Engineer: The target is a phage head closure protein from Pedomonas, possibly just one domain of it, and the binder is a nanobody.

The target sequence is MTGAEFLGRMRERVTFEAFTGLDDGLGGVTRGWRRVANGWAAIEMVAVKEETVAQQHARAIRYRLVARKPPGLNPGWRVRWRNRLLGITALADVDGRPELVLLQAREETVS

The starting nanobody is EVQLVESGGGLVQAGGSLRLSCVASGIIDSDRRMAWYRQPPGNERDWVATIAGGNIHYADSVKGRFTVSRDNAKNTLYLQMNSLEPEDTATYYCWDARSEIWGQGTLVTVSS

The predicted pose of the binder on its target:
Amino acid sequence: MTGAEFLGRMRERVTFEAFTGLDDGLGGVTRGWRRVANGWAAIEMVAVKEETVAQQHARAIRYRLVARKPPGLNPGWRVRWRNRLLGITALADVDGRPELVLLQAREETVS
Amino acid sequence: EVQLVESGGGLVQAGGSLRLSCVASGIIDSDRRMAWYRQPPGNERDWVATIAGGNIHYADSVKGRFTVSRDNAKNTLYLQMNSLEPEDTATYYCWDARSEIWGQGTLVTVSS
């Protein structure tokens, strides 16, 4: 999908989350993920069965997203989309559109 | 379950180098998103670097000075820190995205 094609397809609501550390002063609960931005994204599922790890059906669902670049975005953030958490695996510029970012992401799983 | 143990921290003079290690136990795959964070004294935990598959990204403040690498055979993530500055003083944490587990941290102190 080209950068120009993403613009017409930015119809998915996403929330960007960043880890910000503890905040209660009581000896620290460690899970400090906070919503830091909301936006609209074009989302494309890229690969489902390209990875089989040790006979387990490792369903590494990968996504390509295009969104307006939130201030401070870095790969330490994650993207919440519907009932999924997407870990950012790569960032790239969108040719001709400096206000946009291309994200490669992987659905996070708990084993 | 996954456990992470950081090591390699210590006292070093400005301009010096240290290599941190993060040894993971449990199931690790090559695409696993892992990261280094650091927490300066009295401050919030800051992102330093992320590795996911073959993609590595660095915070601007460490780019060119820090290098992340992974040894999958040893389940170990490394952070090579060169040209250290006093502002790099912090407790460094390893983080695993899949389990959302943090290590206990290893203290790096950089003196002038």
């Amino acid at each position: 999908m080209t950068g120009a094609e993403f613009l017409g397809r930015m119809r998915e609501r996403v929330t960007f989350e960043a880890f910000t550390g503890l905040d209660d002063g009581l000896g620290g609960v460690t899970r400090g993920w906070r919503r830091v931005a909301n936006g609209w994204a074009a989302i494309e599922m890229v690969a489902v069965k390209e990875e089989t790890v040790a006979q387990q059906h490792a369903r590494a669902i990968r996504y390509r997203l295009v969104a307006r670049k939130p201030p401070g975005l870095n790969p330490g953030w994650r993207v919440r989309w519907r009932n999924r958490l997407l870990g950012i695996t790569a960032l790239a510029d969108v040719d001709g559109r400096p206000e946009l970012v291309l994200l490669q992401a992987r659905e996070e799983t708990v084993s | 379950e996954v456990q992470l143990v950081e090591s390699g921290g210590g006292l070093v003079q400005a301009g010096g180098s240290l290599r941190l290690s993060c040894v993971a136990s449990g199931i690790i795959d090559s695409d696993r998103r892992m990261a280094w964070y650091r927490q300066p004294p009295g401050n919030e935990r800051d992102w330093v670097a992320t590795i996911a598959g073959g993609n590595i990204h660095y915070a601007d403040s460490v780019k060119g000075r820090f290098t992340v690498s992974r040894d999958n055979a040893k389940n170990t993530l490394y952070l090579q820190m060169n040209s250290l500055e006093p502002e790099d003083t912090a407790t460094y944490y390893c983080w695993d995205a899949r389990s959302e587990i943090w290590g206990q941290g290893t203290l790096v102190t950089v003196s002038s």

What does the site look like?

Analyst: It combines strand residues, including Phe19, Trp33, Gly87 to Thr89 and Arg106, with loops around Leu22, Pro75 and Thr109. Numbering runs sequentially along each chain, with no antibody scheme. Every structure and binding outcome here comes from computation, not experiment. The starting nanobody has no reliably predicted placement on the target.

Engineer: What does Ala52Trp do, in the nanobody's CDR2?

Analyst: It is predicted to boost binding, and the mutant becomes the best design so far. There is no dependable picture of the alanine's contacts, but the tryptophan lies against the target's Gly87, Ile88, Thr89 and Arg106. Glycine leaves room for a broad ring to settle on the strand, which may give the nanobody an anchor.

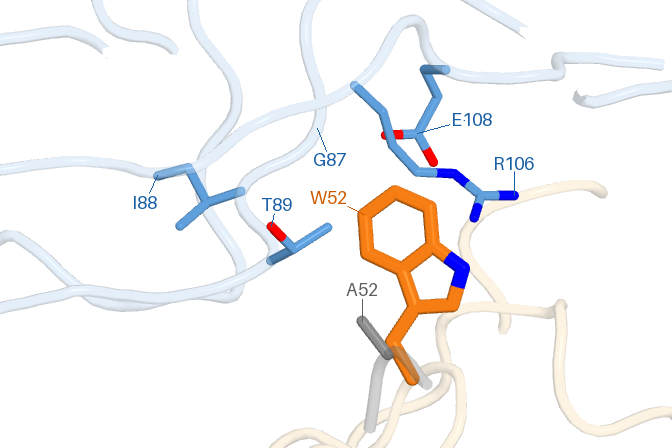
Ala52Trp near target Gly87, Ile88, Thr89, Arg106 and Glu108, with the old side chain gray, the new one orange and target residues blue. Only one of the repeated predictions is pictured each time, with dashes for its possible hydrogen bonds; only those that persist from model to model count as bonds in the text.

Engineer: With Trp52 in place, what about Asp31Tyr in CDR1?

Analyst: That is predicted to diminish binding sharply, so Asp31 stays. The aspartate forms a salt bridge with the target's Arg106, while the tyrosine mutant has no trustworthy pose. Losing the negative charge, adding bulk, or both could be responsible.

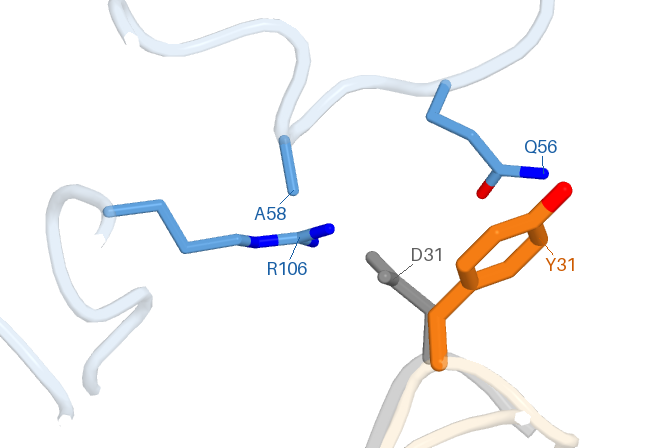
Asp31Tyr laid onto the earlier design's pose, with target Gln56, Ala58 and Arg106.

Engineer: How does His57Pro fare in CDR2?

Analyst: Proline is predicted to boost binding and joins Trp52 in the best design so far. The histidine rests on the target's Pro75 and hydrogen-bonds to the backbone of Thr89, whereas proline keeps only the Pro75 contact. Elsewhere, the nanobody's Trp47 now meets Gly76 and its Asn55 meets Thr89, though its Arg33 loses a hydrogen bond to the Trp77 backbone. Proline's restricted backbone may help seat the neighboring residues.

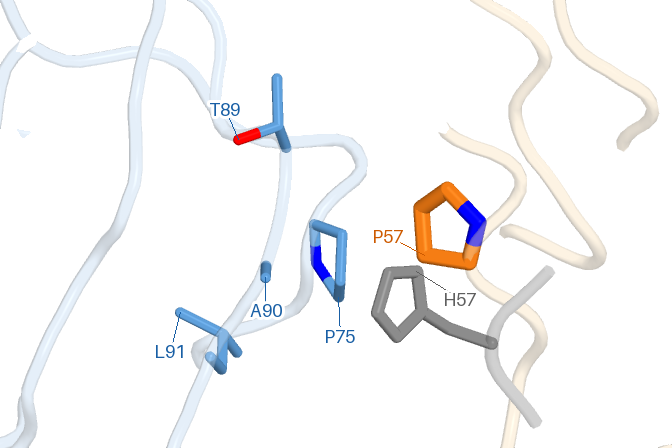
His57Pro beside target Pro75, Thr89, Ala90 and Leu91.

Engineer: What happens with Asp31Thr?

Analyst: The mutation is predicted to diminish binding greatly and is dropped. In this design, Asp31 pairs with the target's Arg106 and hydrogen-bonds to Thr109. Threonine does neither and leans on the target's Glu51 instead, while the nanobody's Glu100 loses contact with Phe19. Since a small, neutral residue also fares poorly, the missing charge is a likelier explanation than bulk alone.

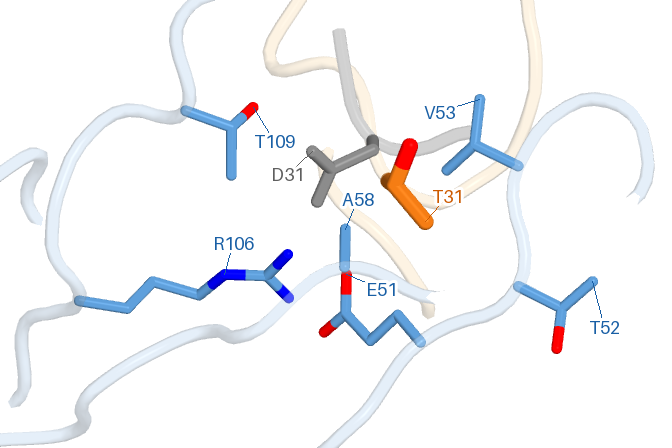
Asp31Thr with target Glu51, Thr52, Val53, Ala58, Arg106 and Thr109.

Engineer: And Asp31Tyr, now that Pro57 is present?

Analyst: Again it is predicted to diminish binding severely, so Asp31 remains. The aspartate's links to target Arg106 and Thr109 give way to a complex with no reliable arrangement. Pro57 evidently cannot compensate for replacing that carboxylate.

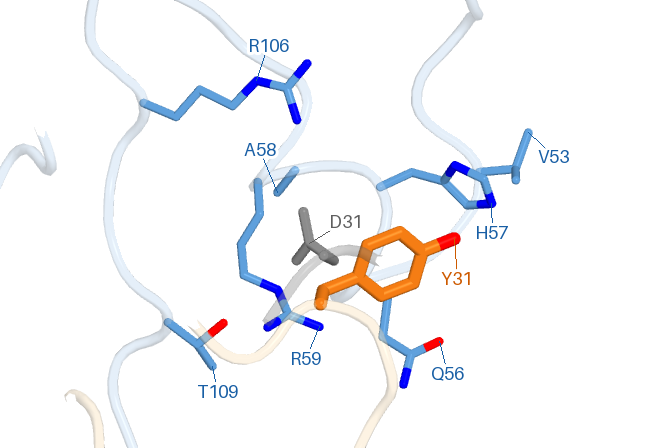
Asp31Tyr with target Val53, Gln56, His57, Ala58, Arg59, Arg106 and Thr109.

Engineer: What does Ala97Thr do in CDR3?

Analyst: This one is predicted to boost binding, and the best design so far now carries Thr97. Alanine only grazes the target's Glu108, while threonine, which brings a hydroxyl, hydrogen-bonds to the backbone of Thr109. The nanobody's Arg32 and Arg33 gain hydrogen bonds to the backbones of Ser111 and Trp77 respectively, and Trp52 reaches Glu107. Its Glu44, Arg45 and Glu100 lose their packing on target Leu22, Gly21 and Phe19. The better hold on exposed backbone seems to outweigh those losses.

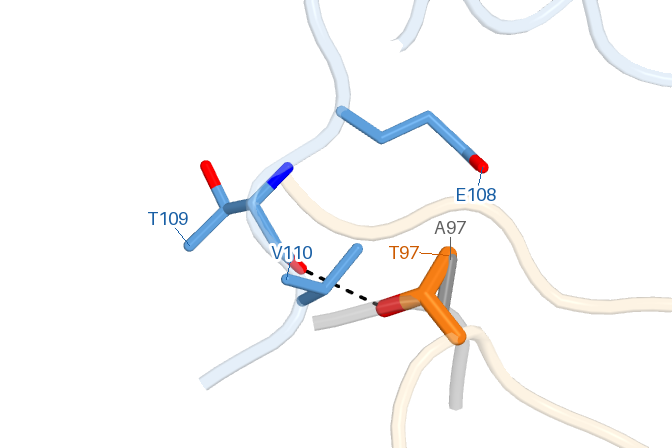
Ala97Thr beside target Glu108, Thr109 and Val110.

Engineer: What about Asn55Ala in CDR2 together with Glu100Ile in CDR3?

Analyst: Together they are predicted to boost binding, and both are carried forward. Ala55 sits against the target's Thr89, as the asparagine does. Glu100 merely brushes target Phe19, Gly21 and Gly32, but Ile100 nestles against Leu22 and Arg31 and makes a main-chain hydrogen bond with Leu22. The framework's Tyr37 also gains a hydrogen bond to the Gly76 backbone. A nonpolar side chain plausibly suits leucine and the hydrocarbon stretch of arginine, though this mutant alone cannot divide the credit.

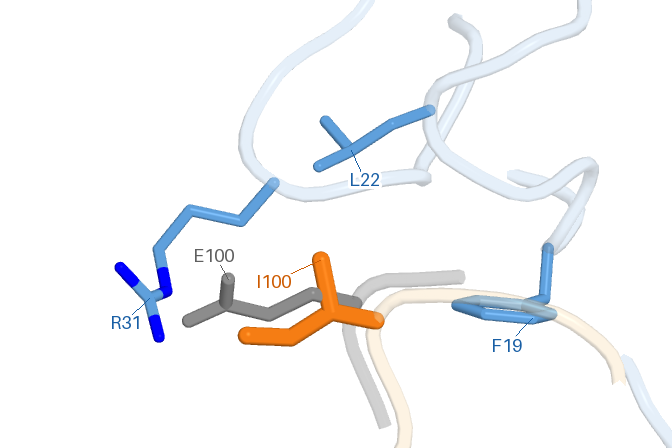
Glu100Ile with target Phe19, Leu22 and Arg31.

Engineer: How about Ile101Leu, next door in CDR3?

Analyst: Predicted binding is essentially unchanged, and Ile101 stays. Isoleucine lies on the target's Leu22, whereas leucine just skims Phe19. That particular contact appears dispensable, perhaps because Ile100 also covers Leu22.

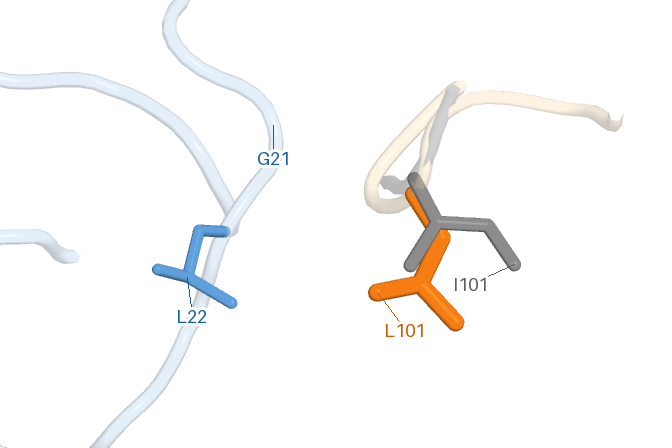
Ile101Leu near target Gly21 and Leu22.

Engineer: What comes of Thr50Tyr in CDR2?

Analyst: Tyrosine is predicted to diminish binding substantially, so Thr50 is retained. Threonine lightly touches the target's Pro75 and Gly76. The tyrosine presses on Pro75, but the nanobody's Arg33 and Tyr37 lose their hydrogen bonds to the Gly76 backbone, and its Trp102 loses packing on Thr20. The ring probably wedges the surfaces apart, so a weak contact need not mean there is room to fill.

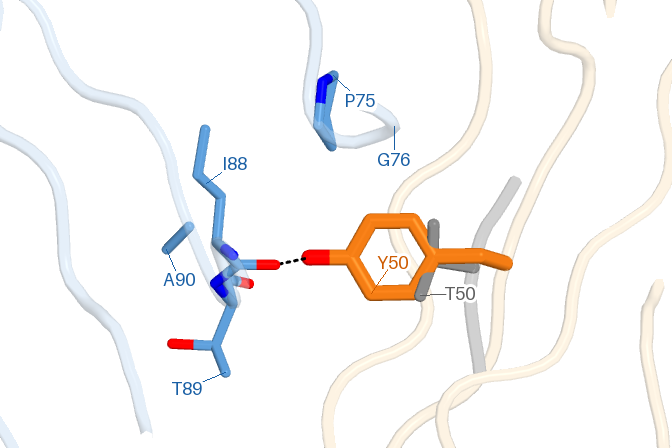
Thr50Tyr with target Pro75, Gly76, Ile88, Thr89 and Ala90.

Engineer: And Trp52Tyr combined with Arg98Glu in CDR3?

Analyst: The pair is predicted to diminish binding heavily, and neither is kept. Trp52 spans target Gly87, Thr89, Arg106, Glu107 and Glu108, while the smaller tyrosine misses the glutamates. Arg98 grazes Ser111, and Glu98 finds no lasting partner. The nanobody's Arg33 gains contact with Gly87, but Tyr37 loses its bond to Gly76. Reduced ring coverage could be the cause, as could the added negative charge near an acidic stretch of the target.

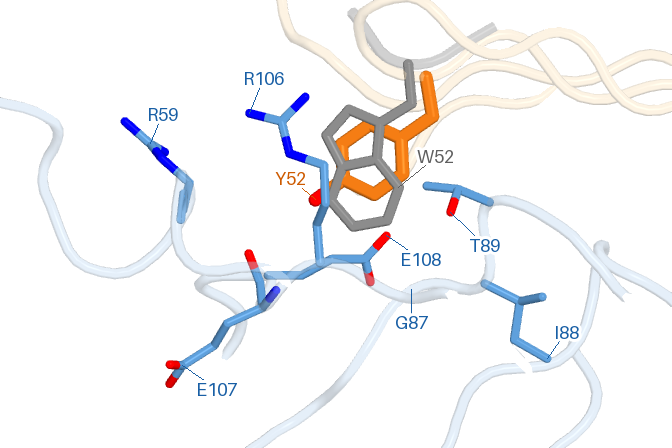
Trp52Tyr with target Arg59, Gly87, Ile88, Thr89, Arg106, Glu107 and Glu108.

Engineer: What if Ile100Glu restores the original residue while Ala55 stays?

Analyst: Reverting is predicted to diminish binding steeply, so Ile100 remains. Glutamate rests on the target's Phe19, giving up the packing on Leu22 and Arg31 and the main-chain bond to Leu22. Tyr37 again loses its bond to Gly76. This isolates position 100 and supports Ile100 as the source of the earlier paired gain. Its side chain may hold CDR3 where the backbones can pair.

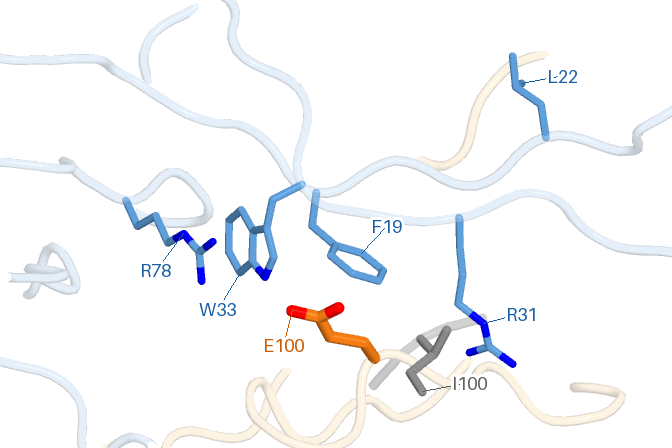
Ile100Glu with target Phe19, Leu22, Arg31, Trp33 and Arg78.

Engineer: What does Ser30Gln do in CDR1?

Analyst: It makes little difference to predicted binding, and Ser30 is kept. Both side chains have only glancing contact with the target's Arg106, so the position seems peripheral.

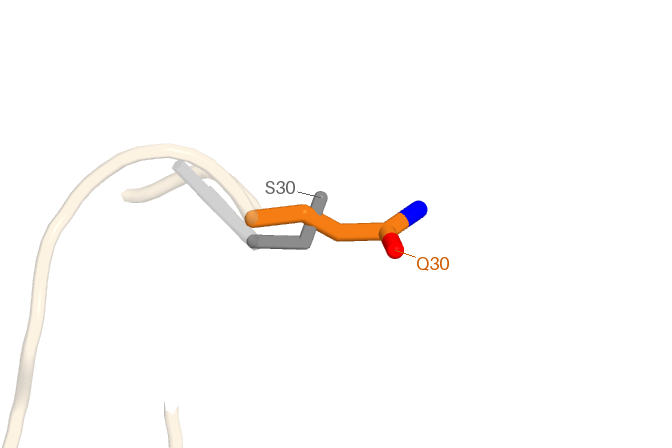
Ser30Gln, with no target residue close enough to be drawn.

Engineer: And Ser30Pro together with Trp52Tyr?

Analyst: This combination is predicted to diminish binding markedly and is set aside. Pro30 loses serine's faint touch on target Arg106. Tyr52 again keeps Gly87, Thr89 and Arg106 without reaching Glu107 or Glu108. The nanobody's Arg98 settles on Ser111, while Ala55 leaves Thr89. Both Tyr52 mutants fare poorly, which casts suspicion on the smaller ring, but neither tests it alone, and proline could distort CDR1 beside Asp31.

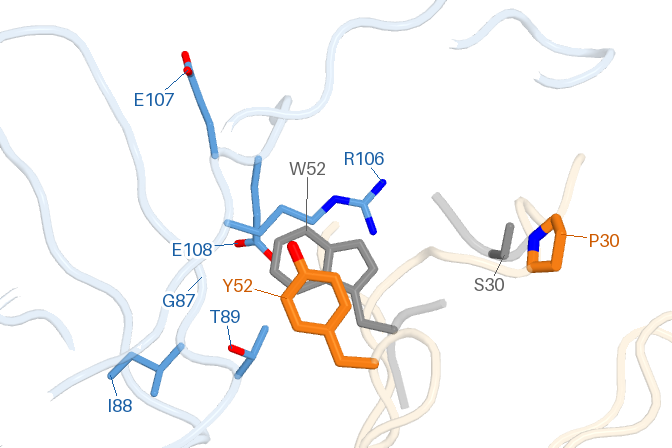
Trp52Tyr and Ser30Pro, with target Gly87, Ile88, Thr89, Arg106, Glu107 and Glu108.

Engineer: How does Arg98Thr do by itself?

Analyst: Predicted binding stays about level, and the design keeps Arg98. Either residue only brushes the target's Ser111. The positive charge therefore seems unnecessary, although that does not show that a negative one is harmless.

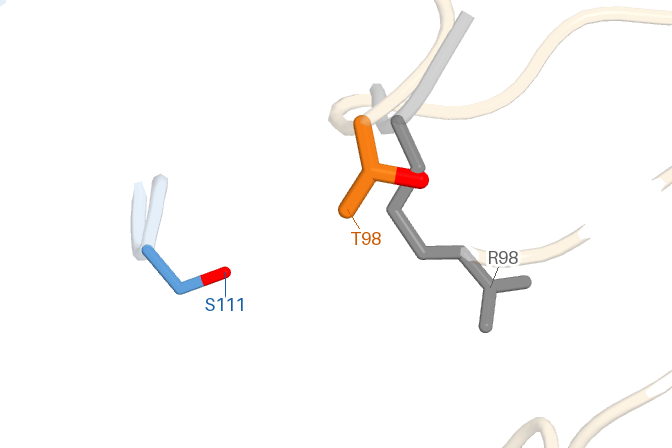
Arg98Thr near target Ser111.

Engineer: What about Ala55Gly?

Analyst: Glycine is predicted to diminish binding drastically, so Ala55 stays. Alanine sits against the target's Thr89, and the glycine mutant has no dependable placement. Asparagine and alanine both offer a side chain to that threonine. Glycine offers none and may also loosen the loop that carries Trp52.

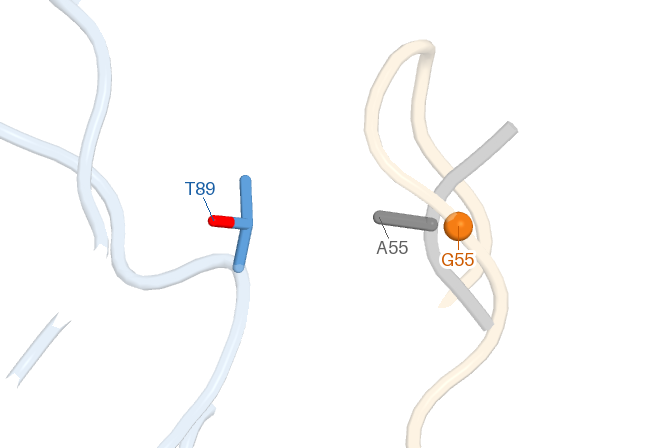
Ala55Gly laid onto the earlier design's pose, with target Thr89.

Engineer: What happens with Arg32Ser in CDR1 plus Pro57Thr?

Analyst: They are predicted to diminish binding, though less severely, and neither is adopted. Arg32 hydrogen-bonds to the backbones of target Thr109 and Ser111, whereas the short serine holds no steady contact. Thr57 keeps proline's contact with Pro75 and adds a hydrogen bond to the Thr89 backbone. The nanobody's Arg33 gains Gly87, and Ala55 loses Thr89. Either mutation could be responsible, but His57 makes the same backbone bond and also trails proline, so that bond may matter less than loop shape.

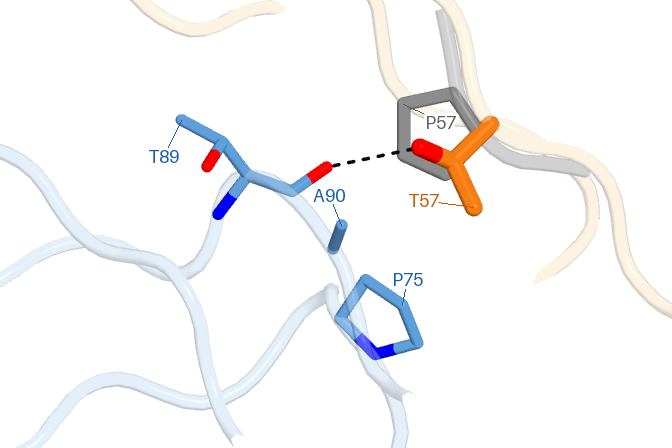
Pro57Thr with target Pro75, Thr89 and Ala90.

Engineer: Which design is best overall?

Analyst: It carries Ala52Trp, Asn55Ala, His57Pro, Ala97Thr and Glu100Ile. It is predicted to bind far better than the start, with a confidently modelled interface.

Its sequence is EVQLVESGGGLVQAGGSLRLSCVASGIIDSDRRMAWYRQPPGNERDWVATIWGGAIPYADSVKGRFTVSRDNAKNTLYLQMNSLEPEDTATYYCWDTRSIIWGQGTLVTVSS

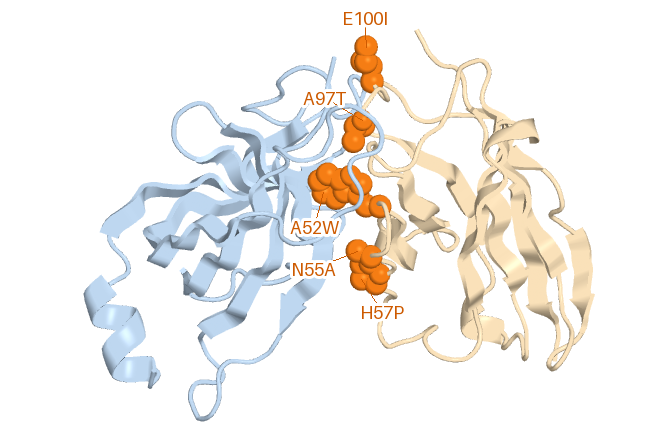
The whole final complex, with the target pale blue, the binder pale orange and side chains that differ from the start as orange spheres.

Engineer: So what does this target want from a binder?

Analyst: The predictions favor aspartate at nanobody position 31, facing target Arg106, and a broad tryptophan at 52, covering Gly87, Thr89 and Arg106 to Glu108. They also favor a nonpolar isoleucine at 100, against Leu22 and Arg31. In CDR2, a small side chain at 55 meets Thr89, and proline at 57 meets Pro75.

Exposed target backbone calls for hydrogen-bond partners. The nanobody's Thr97 and Arg32 hold the stretch from Thr109 to Ser111, while Arg33 and Tyr37 hold the loop around Gly76, with Arg33 also forming a salt bridge to Glu108. Its Trp47 lies on that loop, and Trp95 and Trp102 cover target Phe19, although these tryptophans are never varied.

Nanobody positions 30, 98 and 101 tolerate glutamine, threonine and leucine respectively. The predictions argue against neutral replacements for Asp31, a bulky ring at 50, glycine at 55 and glutamate at 100, and more tentatively against shrinking Trp52 or Arg32.